Side-chain replacements in a nanobody against a DUF302 domain-containing protein

The starting design was a 126-residue nanobody that sat against its target, a DUF302 domain-containing protein, mainly through CDR2, the adjoining framework and CDR3. All structures and binding effects here were predicted, not measured. Residues are numbered sequentially along each chain, not by an antibody scheme.

Target: MEALDLLKRFDDLIKSIEIIEYNEEERVSKLKIRVLLFDNSILWVREVKIREKLIAYSYYWLRSNGKIIIGWDNAPHHREISTFPHHKHVGKNIEPSHETNLEDVLEFIHSFYFE

Starting design: QVQLVESGGGLVQPGGSLRLSCVASGFTFSTSRGNSMGWFRQAPGKEREGLSRIFLNRYGTTSYSDSVKGRFTISRDNAKNTVYLQMNSLKPEDTAVYYCARGSVLADEPDEFEYWGQGTQVTVSS

Computed backbone of the complex, before any changes:
Amino acid sequence: MEALDLLKRFDDLIKSIEIIEYNEEERVSKLKIRVLLFDNSILWVREVKIREKLIAYSYYWLRSNGKIIIGWDNAPHHREISTFPHHKHVGKNIEPSHETNLEDVLEFIHSFYFE
Amino acid sequence: QVQLVESGGGLVQPGGSLRLSCVASGFTFSTSRGNSMGWFRQAPGKEREGLSRIFLNRYGTTSYSDSVKGRFTISRDNAKNTVYLQMNSLKPEDTAVYYCARGSVLADEPDEFEYWGQGTQVTVSS
């Protein structure tokens, strides 16, 4: 699983990983992972791929109390955003974001702690 | 000891512009990447409200409240250890004391920000 190999590269950031859902049927794969970070914040990883192409993603970095730090996703609910359908939540605010993947998110989070 | 000093406030007519500055000392933006800087304001008789944030990591992520989005722009200059708020299309409702603050990436509400400037008055009136 590509996501697990990627998470191993950021093991200095990660306390534990819990796979909630992994389904692979014909040409569709669905993944849901809960990542507990070393500071007890949580990264939720959700990916849907069709024929190995990432179609839908959501990467939500949460405080331990469940409030959003930053969430990246491409759900098509914010047509006003210049980067539609890609966007990010910074706390309660919706902001533009170019297409994002799990590695980008992990590098972003890592930059706060180790750079 | 961390200090934040705002400047650039003043009296401006509706539709006008101002640029606020917040000079930081006691820490360096480039070595404090687990933090963010924010602009807040407080009008008389109202609670302090968050306007904008800029994260100090290399990505420099920004966010804006709905009340100022599209009119205000936050930016930083690491070499000058300074955060700016460019305020355009000012309205009388923007009249307030404006504050610069620093908090961790986890800070969201005003009481979660650790360091505050003294504030600078902005008055929008004809």

CDR2 lay along the target helix bearing Phe108, Ser111 and Phe112. CDR3 reached target Trp61, Arg63 and Ile69, the framework met the stretch from target Val90 to Glu95, and CDR1 touched target Glu115.

Round 1 put histidine in place of binder Arg58, which formed a salt bridge with target Glu115. The swap left a far weaker predicted binder. No reliable pose emerged, possibly because the shorter, mostly neutral histidine could not maintain the charge pair.

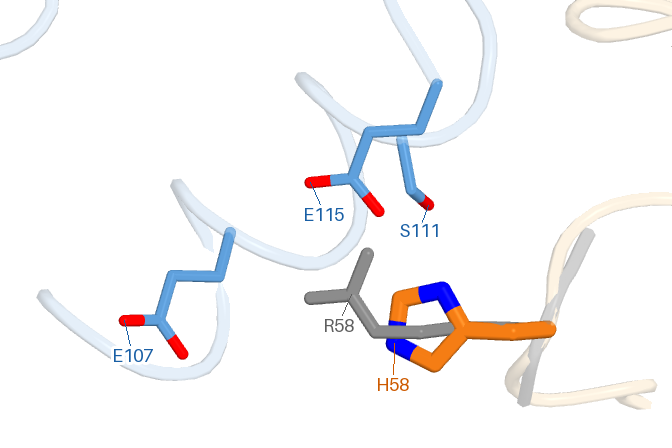
Histidine in place of Arg58 near target Glu107, Ser111 and Glu115, with the old side chain gray, the new one orange and target residues blue. These views use one predicted model apiece and draw its polar contacts as dashes; the discussion ignores those that don't recur across predictions.

Round 2 tried aspartate in place of binder Asn57, which hydrogen-bonded to target Ser111 and rested against Phe112. Modelled with the target, the variant seemed a much weaker binder. Its placement was uncertain, and a charge beside an aromatic surface may have been costly to bury.

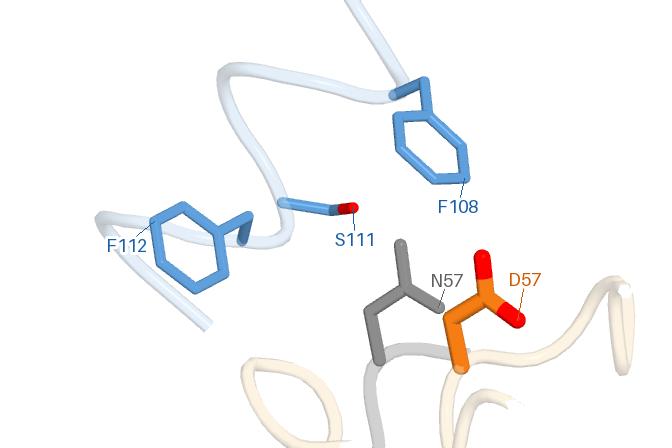
Aspartate in place of Asn57, with target Phe108, Ser111 and Phe112.

Round 3 set leucine in place of binder Phe55, which nestled among target Ile70, Val90 and Phe112. With this replacement, predicted affinity decreased. The binder sat differently and leucine made no stable contact, suggesting that this patch needed a broad ring.

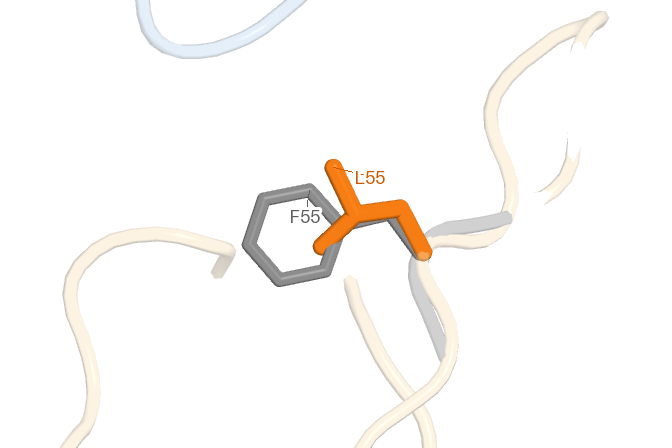
Leucine in place of Phe55, with the old binder laid onto the new pose.

Round 4 introduced serine in place of binder Thr61, which touched target Phe108. When serine went in, computed affinity fell sharply. No dependable complex formed in the model, perhaps for want of threonine's methyl group against the ring.

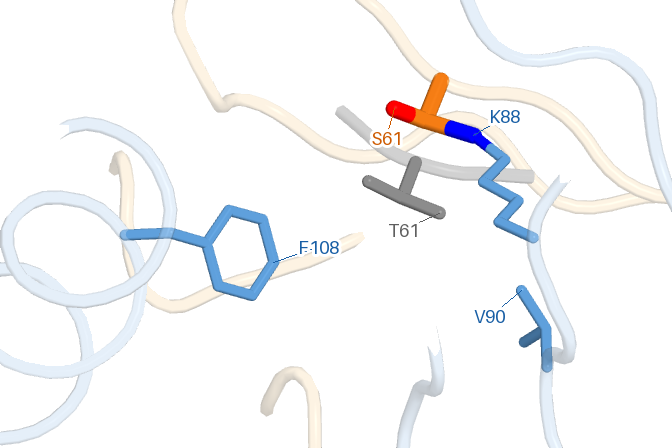
Serine in place of Thr61, with target Lys88, Val90 and Phe108.

Round 5 put tyrosine in place of binder Phe55, again at target Ile70, Val90 and Phe112. The swap left an about equally good predicted binder, and the starting design remained the running best. Tyrosine kept only the Phe112 contact. Binder Thr61 also reached that residue, while some framework contacts were lost and binder Arg53 neared the like-charged target Arg63. Retaining an aromatic ring apparently sufficed.

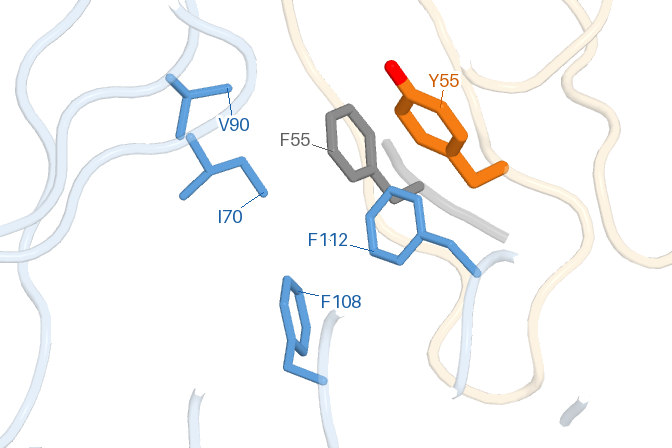
Tyrosine in place of Phe55, with target Ile70, Val90, Phe108 and Phe112.

Round 6 tried phenylalanine in place of binder Leu106, which touched target Ile69 and made a backbone hydrogen bond to Arg63. In the modelled complex, the variant seemed a stronger binder, and it became the running best. Phenylalanine kept both interactions and also lay against target Arg63, plausibly because a flat ring suits arginine's side chain.

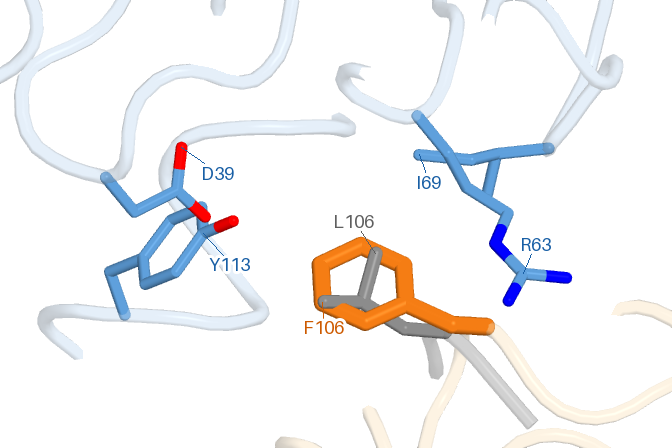
Phenylalanine in place of Leu106, with target Asp39, Arg63, Ile69 and Tyr113.

Round 7 set tryptophan in place of binder Arg53, which only grazed target Val90. With this change, expected affinity decreased greatly. The variant could not be placed reliably. So slight a contact did not explain the loss, though the bulky ring may have disturbed neighbouring binder residues.

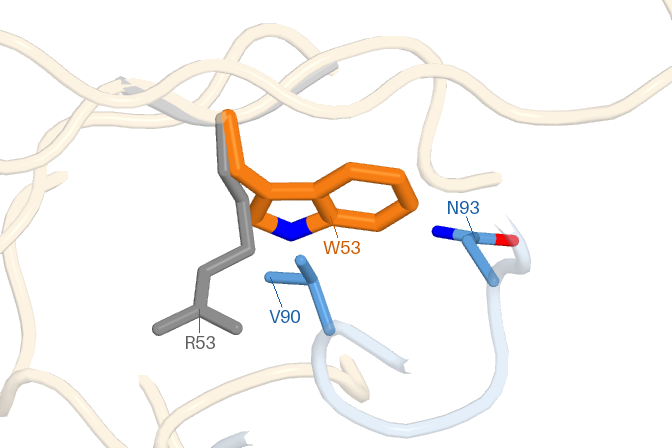
Tryptophan in place of Arg53, laid onto the earlier pose, with target Val90 and Asn93.

Round 8 introduced valine in place of binder Tyr59, which lay against target Phe108 and Ser111. Once valine was in, predicted affinity fell steeply. No clear pose remained, and the short, branched side chain probably could not cover the helix as a ring did.

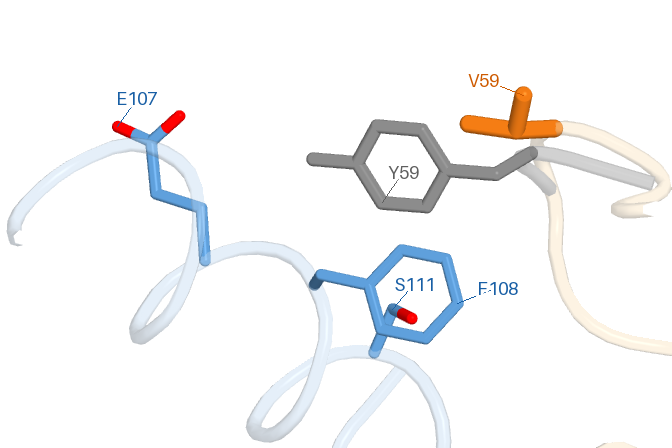
Valine in place of Tyr59, laid onto the earlier pose, with target Glu107, Phe108 and Ser111.

Round 9 put isoleucine in place of binder Glu112, the salt-bridge partner of target Arg63. The exchange left a much weaker binder in the prediction. Its position was unresolved, likely reflecting the loss of a countercharge for that arginine.

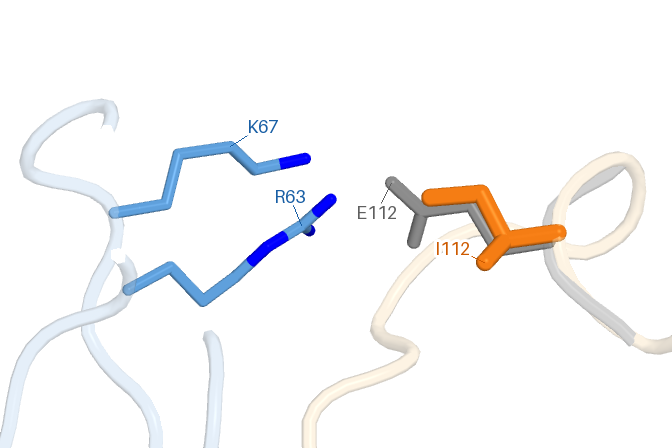
Isoleucine in place of Glu112, laid onto the earlier pose, with target Arg63 and Lys67.

Round 10 tried tryptophan in place of binder Val105, which sat against target Trp61 and Phe112. Modelled in complex, this variant appeared to bind far more weakly. It found no trustworthy pose, presumably because the double ring was too large for the space.

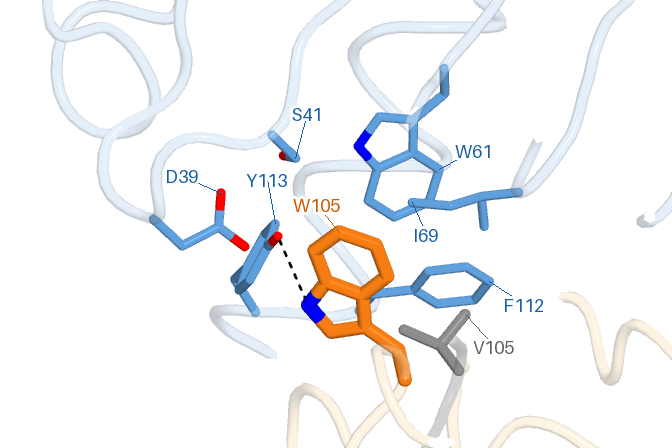
Tryptophan in place of Val105, with target Trp61, Ile69, Phe112 and Tyr113.

Round 11 set isoleucine in place of binder Val105, against the same target Trp61 and Phe112. With this replacement, predicted affinity increased, and the variant became the running best. Its partners were unchanged, so the extra carbon may simply have filled the hydrophobic space more snugly.

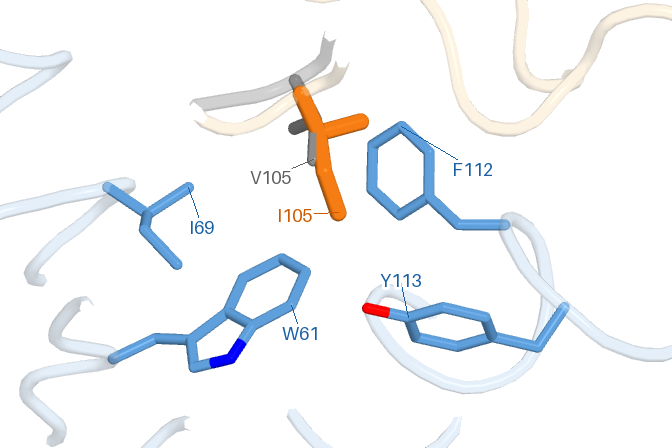
Isoleucine in place of Val105, with target Trp61, Ile69, Phe112 and Tyr113.

Round 12 introduced phenylalanine in place of binder Tyr59, which in the running best touched target Glu107, Phe108 and Ser111. When phenylalanine went in, computed affinity roughly held, and the replacement was not kept. The ring lost Glu107 but still covered Phe108 and Ser111, implying that the hydroxyl added little.

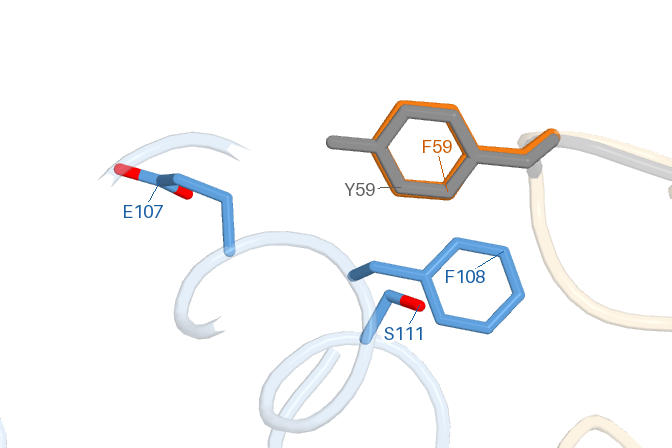
Phenylalanine in place of Tyr59, with target Glu107, Phe108 and Ser111.

Round 13 put tryptophan in place of binder Thr61, which leaned on target Phe108. The swap left a far weaker predicted binder. Tryptophan kept that contact and reached target Ile70, Trp72 and Lys88, and binder Phe55 and Phe106 also gained partners. However, binder Asn57 lost its hydrogen bond to target Ser111, and Phe55 left target Phe112. The added bulk probably spoiled CDR2's fit on the helix.

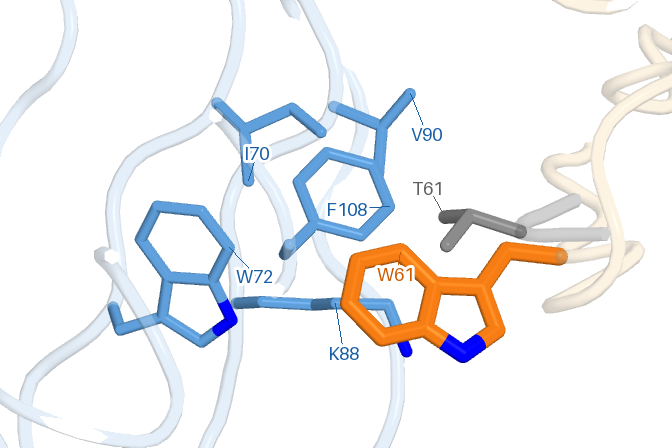
Tryptophan in place of Thr61, with target Ile70, Trp72, Lys88 and Phe108.

Round 14 tried methionine in place of binder Phe55, which contacted target Ile70, Val90 and Phe112. The modelled variant seemed a much weaker binder. It had no settled pose, again suggesting that hydrophobicity without a ring was insufficient here.

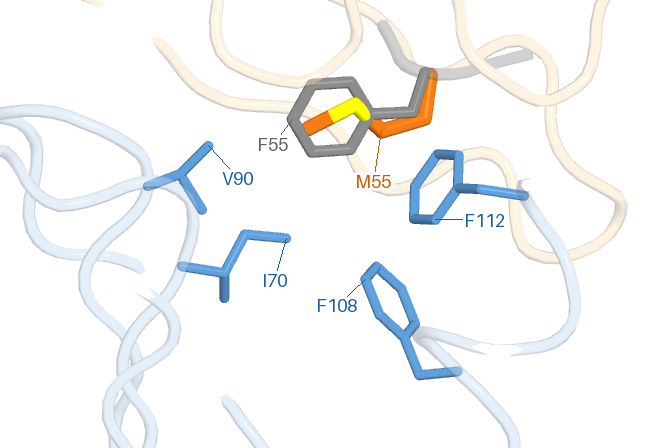
Methionine in place of Phe55, laid onto the earlier pose, with target Ile70, Val90 and Phe112.

Round 15 combined tyrosine in place of binder Phe55, threonine in place of Asn57, histidine in place of Tyr59 and leucine in place of Phe106. The first three had met the target helix, Phe55 also touching target Ile70 and Val90, while Phe106 had engaged target Arg63 and Ile69. With these replacements, expected affinity decreased greatly. No reliable pose emerged. Leucine reversed an earlier gain, but the blame could not be apportioned.

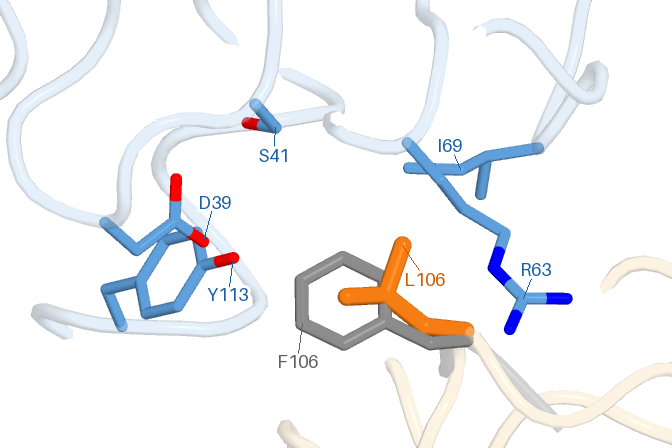
Leucine in place of Phe106, laid onto the earlier pose, with target Asp39, Arg63, Ile69 and Tyr113.

Round 16 combined lysine in place of binder Arg33, phenylalanine in place of Tyr59, tyrosine in place of Phe106 and glutamine in place of Asp108. On the target, Arg33 had hydrogen-bonded to the Glu115 backbone, Tyr59 had covered the helix, Phe106 had engaged Arg63 and Ile69, and Asp108 had just brushed Gly91 and Lys92. When all four went in, predicted affinity rose, giving a new running best. Lys33 preserved the Glu115 contacts, and Phe59 kept target Phe108 and Ser111 but lost Glu107. Tyr106 added hydrogen bonds to target Asp39 and Tyr113, and Gln108 bonded to the backbone of target Ile68. These bonds may explain the gain, although no single replacement could be credited.

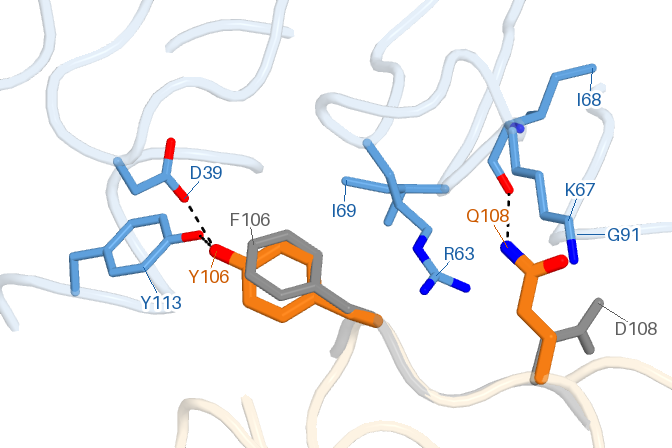
Tyrosine in place of Phe106 and glutamine in place of Asp108, with target Asp39, Arg63, Ile68 and Tyr113.

The round 16 design was the best overall and was predicted to bind far better than the start. It carried Lys33, Phe59, Ile105, Tyr106 and Gln108, and its interface was modelled with confidence.

Final design: QVQLVESGGGLVQPGGSLRLSCVASGFTFSTSKGNSMGWFRQAPGKEREGLSRIFLNRFGTTSYSDSVKGRFTISRDNAKNTVYLQMNSLKPEDTAVYYCARGSIYAQEPDEFEYWGQGTQVTVSS

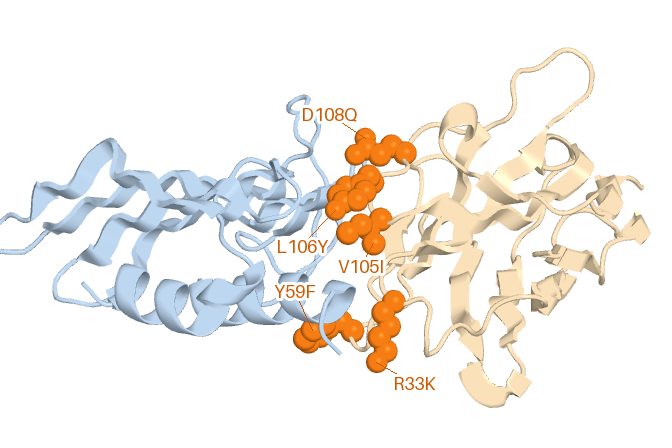
The whole final complex, with the target pale blue, the binder pale orange and side chains that differ from the start as orange spheres.

Overall, the predictions favored a close fit to the target's aromatic surface at Trp61, Phe108 and Phe112, bordered by polar contacts. In the binder's CDR2, this meant phenylalanine or tyrosine at 55 and 59, asparagine at 57 for target Ser111, and compact threonine at 61. In CDR3, it meant isoleucine at 105 and an aromatic ring at 106, with hydrogen-bonding Tyr106 and Gln108 supported only as part of a combination. The predictions also favored keeping binder Arg58 and Glu112 opposite target Glu115 and Arg63, and retaining binder Arg53. They disfavored breaking those salt bridges, removing the rings at 55 or 59, a negative charge at 57, serine at 61, and tryptophan at 53, 61 or 105, even where it touched more of the target.